# Mutating a minibinder against a DUF1508 domain-containing protein

The target is a DUF1508 domain-containing protein from Methylobacterium.

Target sequence: MRFDISEDSSGLWFWTLIDDRSGAVICSPVRFRTQVQAYADIAAFKASVSGAGILVGPTPRRGGSGGPSGQLGLL

Starting binder: SDEEDEIEILAEFPGSSSRNLREGIREVKDELGEDAEELEKLLDKVMRADNKYLRYYLKRAVYVIIKLAKKGKKEKARRLLRKAKRIVRRVLS

Backbone model:
């Protein structure tokens, strides 16, 4: 599964969760004014799904070459 | 703006239990009418589904719907309900 961030025709931002196997699409429940806000919501959603506080050391294996996708490095 | 309200509401989501969300839905029955019963049924259906992403999506969406209804933004709440129904149907089909 992967997250995708997009801008709609009104200039508002949203994310979608794409499952390659099922094609199921879940998207953010609200639209955001900036890309950074949508990115922050992905992190909040992932934390909720993984049980809040299980995000200790999210990408130690790939920190040198390819960092974790979908993680907020801003903030 | 209306977008900023929704963003702030979603950011304040405290990870509510389905029981607390059901109570919240009942608190806005006067605002939402029959849509409140529909929302409660939708929540019950999804909480029984074996899809954690859908369960957490809907819990967050329900929280926003409740808060929008409490702010008098009924049409925005109904629009989000229609979106949530479409997503649930697509994922569970």
């Amino acid at each position: 599964m992967r997250f995708d961030i997009s801008e709609d025709s009104s200039g508002l931002w949203f994310w979608t969760l794409i499952d390659d196997r099922s094609g199921a699409v879940i998207c953010s429940p609200v639209r955001f004014r900036t890309q950074v806000q949508a990115y922050a919501d992905i992190a909040a959603f992932k934390a909720s799904v993984s049980g809040a506080g299980i995000l200790v050391g999210p990408t130690p294996r790939r920190g040198g070459s390819g960092g974790p996708s979908g993680q907020l490095g801003l903030l | 703006s209306d977008e900023e309200d929704e963003i702030e509401i979603l950011a304040e989501f405290p990870g509510s239990s389905s029981r607390n969300l059901r109570e919240g839905i009942r608190e806005v029955k006067d605002e939402l009418g029959e849509d409140a019963e529909e929302l409660e049924k939708l929540l019950d259906k999804v909480m029984r589904a074996d899809n954690k992403y859908l369960r957490y999506y809907l819990k967050r969406a329900v929280y926003v719907i409740i808060k929008l209804a409490k702010k008098g933004k009924k049409e925005k709440a109904r629009r989000l309900l229609r979106k949530a129904k479409r997503i649930v149907r697509r994922v569970l089909s």

All structures and outcomes here are computed by a model, and none has been measured.

## E4N/A61F

What do asparagine in the binder's helix 1 and phenylalanine in helix 4 do?

Result: Predicted affinity falls sharply, and the model finds no convincing complex. Binder E4 only grazed target R33, as A61 did target P29. The bulky ring may not fit, but the lost charge could also matter.

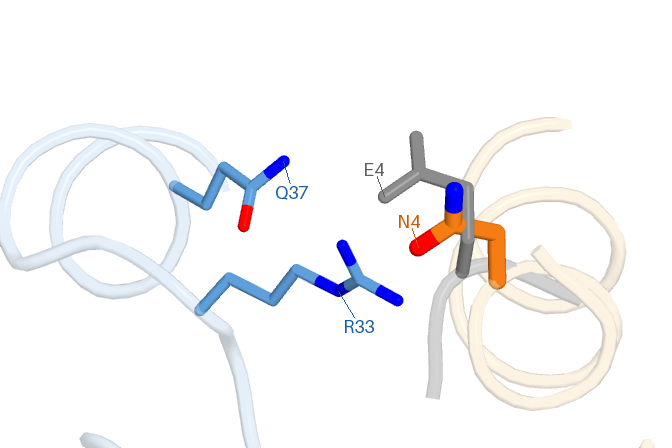
E4N near target R33 and Q37, with the old side chain gray, the new one orange and target residues blue. Each close-up shows one of several predicted models, with close polar atoms joined by dashes; the text counts only contacts that most of the models share.

## I87D

Can helix 5 take an aspartate?

Result: The candidate is far less likely to bind, by the model, and has no reliable placement. Binder I87 rested against I26 on a target strand, a greasy neighbor that probably cannot compensate a charge for losing its water.

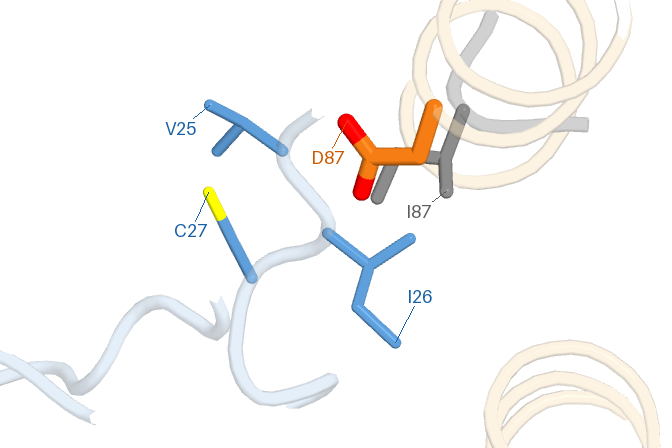
I87D beside target V25, I26 and C27.

## L80I/K83R

How do two conservative swaps in helix 5 fare?

Result: Predicted binding is improved, making this the running best. Binder L80 lay against target P29, while I80 only brushes P29 and V30. Binder R83 leans on target C27 and hydrogen-bonds to the backbone of P29, where K83 reached that of S28. Both sit near the like charge of target R31. Neither mutation can be credited alone.

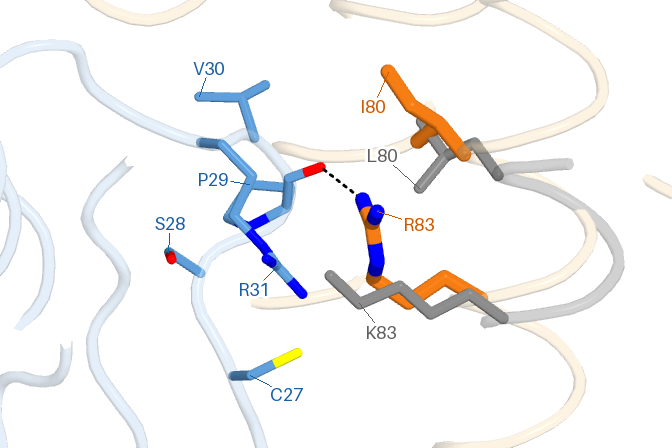
L80I/K83R with target C27 through R31.

## E4D

Does a shorter acid in helix 1 matter?

Result: Predicted binding is essentially unchanged, so E4 stays. In the running best, binder E4 packs against target R33 and forms a salt bridge with it. D4 does both too, suggesting that either length serves.

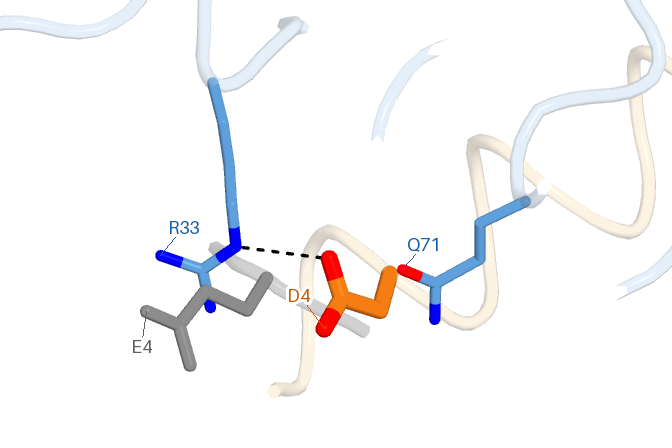
E4D with target R33 and Q71.

## I7D/R83A

What about aspartate in helix 1 with alanine in helix 5?

Result: Computed binding goes down steeply, leaving no trustworthy arrangement. Binder I7 nestled against target F32 and Q37, and an acid is probably a poor partner for that aromatic ring. Alanine also removes binder R83's hydrogen-bonding group, so the cause is unresolved.

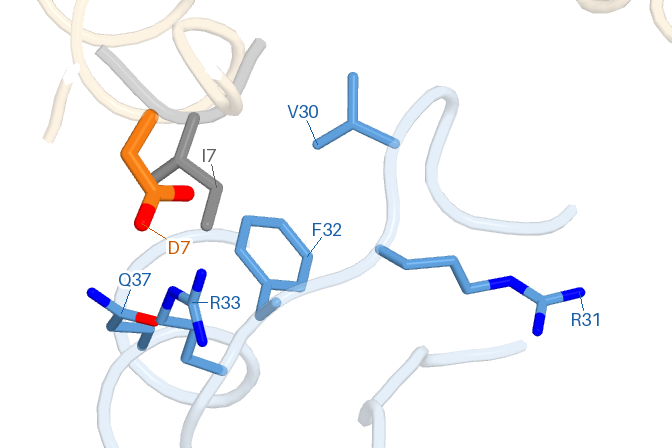
I7D laid onto the earlier pose, near target V30, F32, R33 and Q37.

## L10M

Can methionine stand in for leucine in helix 1?

Result: It scores far below the running best. Binder M10 touches target P29 and V30 just as leucine did, and binder L54 and Y56 even gain contacts. These contacts don't explain the drop, though branched leucine may fit better than flexible methionine.

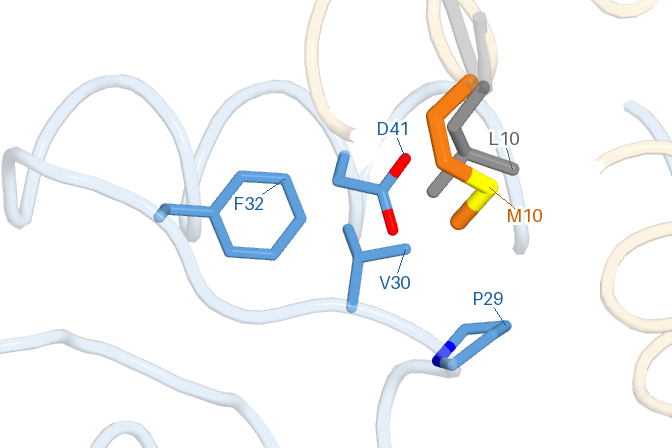
L10M with target P29, V30, F32 and D41.

## R60Q

What happens with glutamine in helix 4?

Result: Predicted affinity drops heavily, and the model cannot settle on a complex. Binder R60 formed a salt bridge with D41 and lay against F45, both on the target's helix. Shorter, neutral glutamine cannot supply that charge pairing, which likely accounts for the loss.

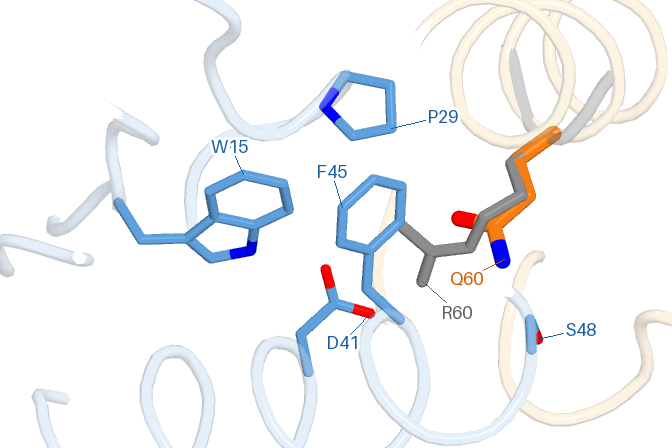
R60Q laid onto the earlier pose, near target P29, D41 and F45.

## V64Q

And glutamine one turn further along?

Result: Predicted binding is greatly reduced, with no dependable docking. Binder V64 met V30 in a target loop. That nonpolar pairing presumably has little use for a longer, polar amide.

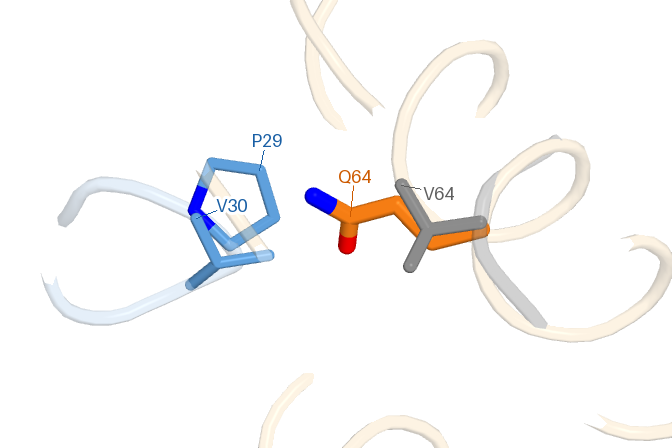
V64Q laid onto the earlier pose, beside target P29 and V30.

## E4K/I80V

How does a charge reversal in helix 1 combine with a smaller residue in helix 5?

Result: Computed binding goes down. Binder K4 gives up the salt bridge to target R33 and finds no lasting partner, as expected between like charges. Binder V80 still skims target P29 but no longer V30. Either change could be responsible.

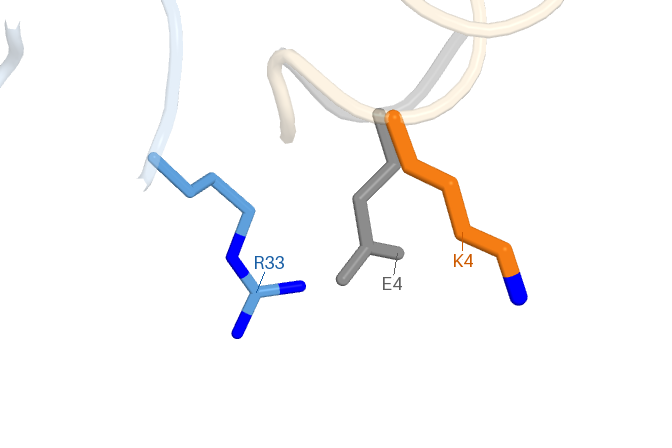
E4K with target R33.

## G15Y

What does tyrosine do in the loop after helix 1?

Result: The candidate scores about level with the running best and is not kept. Neither residue at binder position 15 holds a contact with the target, so the ring appears to add bulk without adding interface.

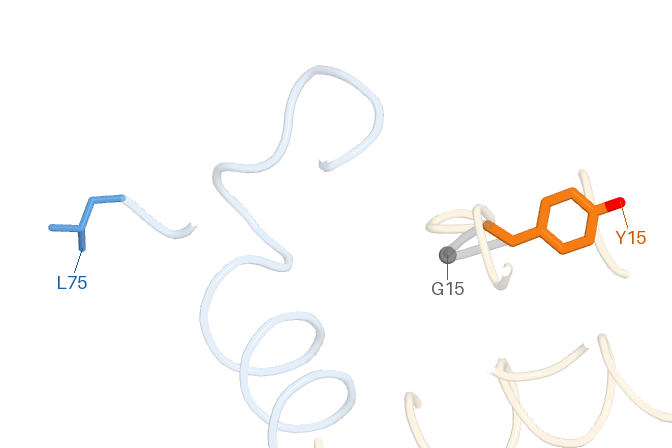
G15Y with target L75.

## S1L/E6Y

How do larger, less polar residues fare at the binder's tip and in helix 1?

Result: The model rates binding much less likely and gives no credible complex. Binder S1 hydrogen-bonded to target R33, which leucine's side chain cannot do. Binder E6 sat against target V30, where tyrosine may be too large. The two effects cannot be separated.

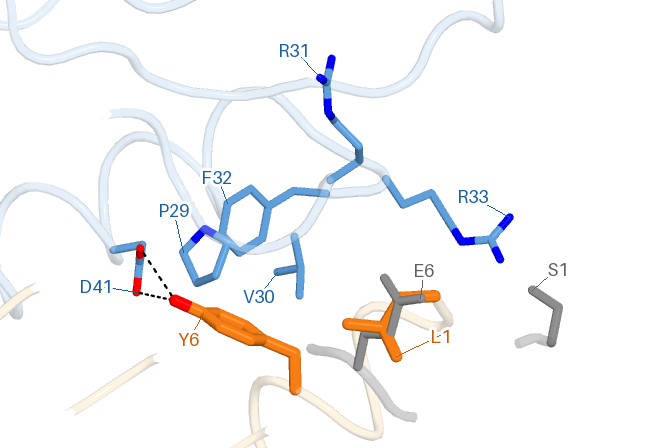
S1L/E6Y near target V30, R31, F32 and R33.

## R83T

What if helix 5 carries a threonine here?

Result: Predicted affinity holds roughly steady, and R83 stays. Binder T83 loses the contact with target C27 and the hydrogen bond to P29, and binder E4's salt bridge to target R33 also disappears. These interactions seem dispensable, or perhaps relief from target R31's like charge offsets their loss.

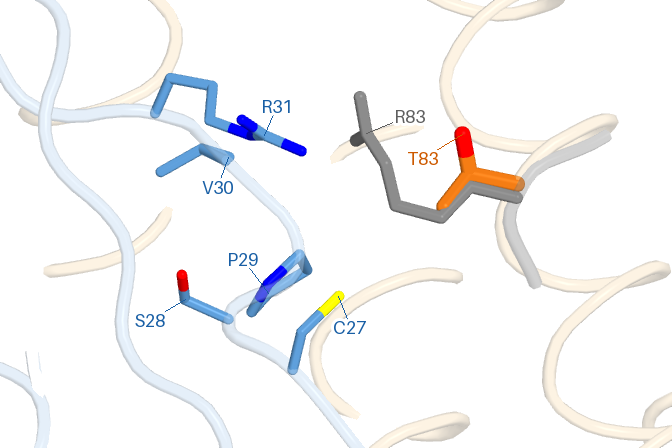
R83T with target C27 through R31.

## I87N

Does helix 5 accept a neutral amide?

Result: Predicted binding is reduced. Binder I87 packed against target I26 and C27. N87 keeps the I26 contact and hydrogen-bonds to C27's backbone, while binder R83 loses touch with C27. Together with the larger drop for I87D, this suggests that the strand prefers a hydrophobic partner and tolerates charge least.

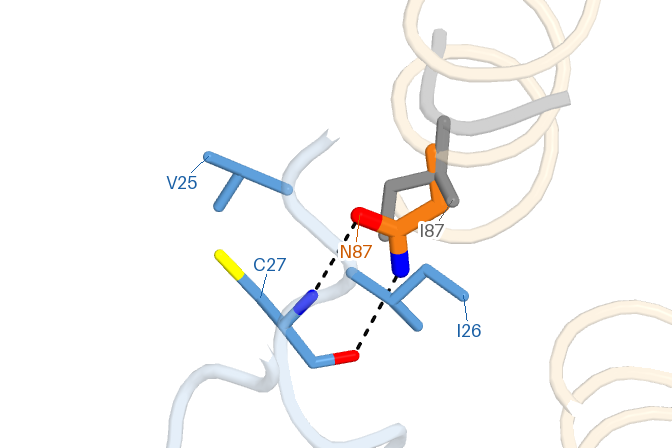
I87N beside target V25, I26 and C27.

## E6A

What comes of alanine in helix 1?

Result: Predicted affinity rises, and E6A joins the running best. Binder A6 touches target V30 as glutamate did, while binder V91 shifts from target A24 to V25. Alanine favors helices and removes a charge beside nonpolar V30, and either property may help.

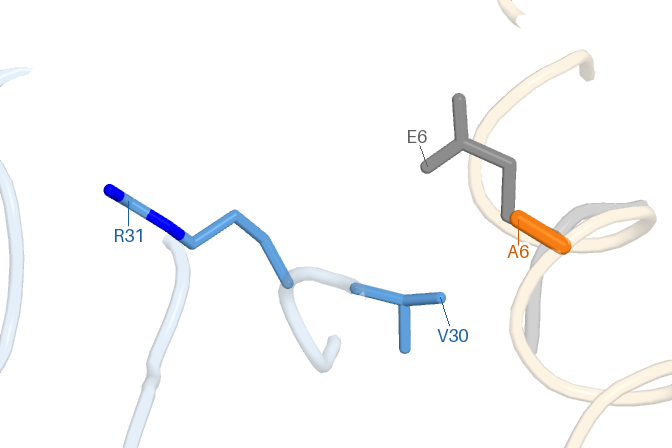
E6A with target V30 and R31.

## F13H

Can histidine replace phenylalanine just after helix 1?

Result: This candidate scores well below the running best, by a large margin. Neither residue at binder position 13 has a steady target partner, and only binder V91's contact with target V25 is lost. That hardly explains the drop; phenylalanine may support the binder's own fold.

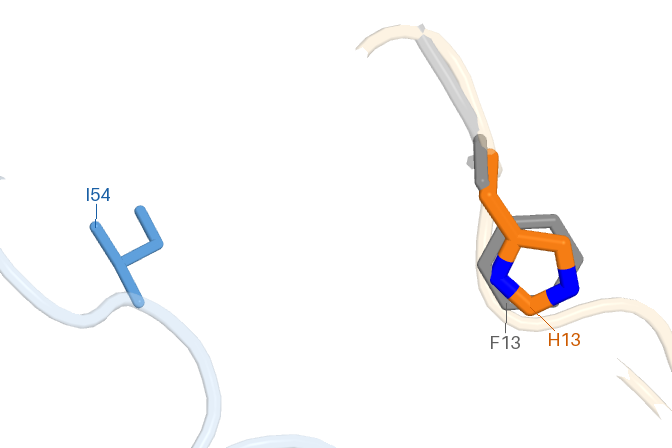
F13H with target I54.

## I80W/R83H

How do two rings in helix 5 fare?

Result: Computed binding plunges, and the binder's placement becomes uncertain. Binder I80 lightly touched target P29 and V30, while R83 hydrogen-bonded to P29's backbone. Since R83T gave up that bond harmlessly, crowding by tryptophan is plausible, though histidine could also contribute.

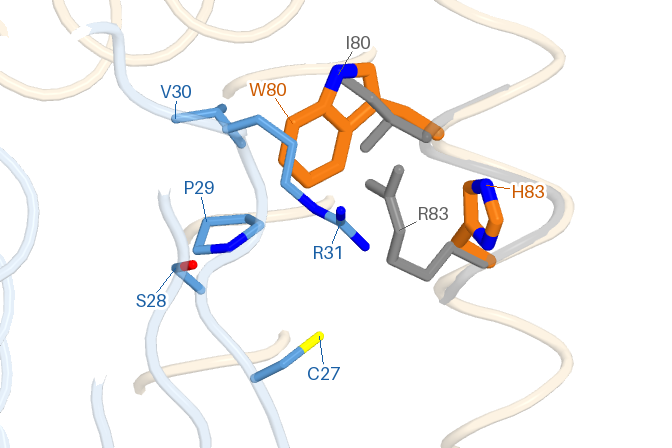
I80W/R83H laid onto the earlier pose, near target C27 through R31.

## Y56I

What does isoleucine do in place of tyrosine in helix 4?

Result: Predicted binding is improved, and the mutation is kept. Binder Y56 lay against S48 and V49 on the target's helix. I56 retains both and also reaches F45, so a compact, branched hydrophobe appears to suit this surface better.

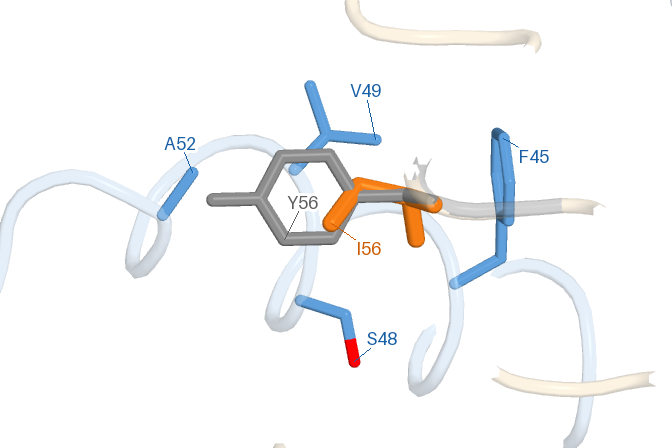
Y56I, with the old binder laid onto the new pose, near target F45, S48, V49 and A52.

## The final design

The best design carries E6A/Y56I/L80I/K83R. It scores far above the start, with a confidently modelled interface.

Final binder: SDEEDAIEILAEFPGSSSRNLREGIREVKDELGEDAEELEKLLDKVMRADNKYLRIYLKRAVYVIIKLAKKGKKEKARRILRRAKRIVRRVLS

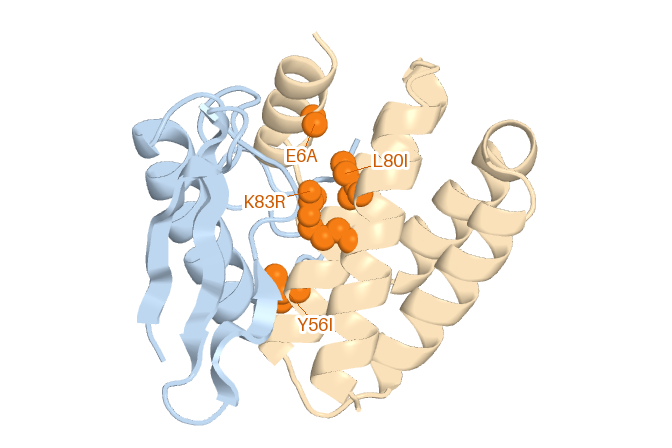
The final complex, with the target pale blue, the binder pale orange and the mutated side chains as orange spheres.

## What this target wants

The predictions favor mostly nonpolar packing. Against the target loop bearing P29, V30 and F32, they favor small A6 and branched L10 and V64 on the binder, alongside I7. Against the target strand, binder I87 should stay hydrophobic. On the target's helix, they favor binder I56 against F45, S48 and V49, and positively charged R60 opposite D41. Binder Y53, Y57 and R90 also contribute contacts but are untested.

There is more freedom at binder position 4, which takes either acid, at 83, which takes arginine or threonine, and at 15.

The predictions argue against polar replacements at binder positions 64 and 87, glutamine at 60, methionine at 10 and histidine at 13. Large rings at 6, 61 and 80 and an acid at 7 also look risky, although each appears only alongside another mutation.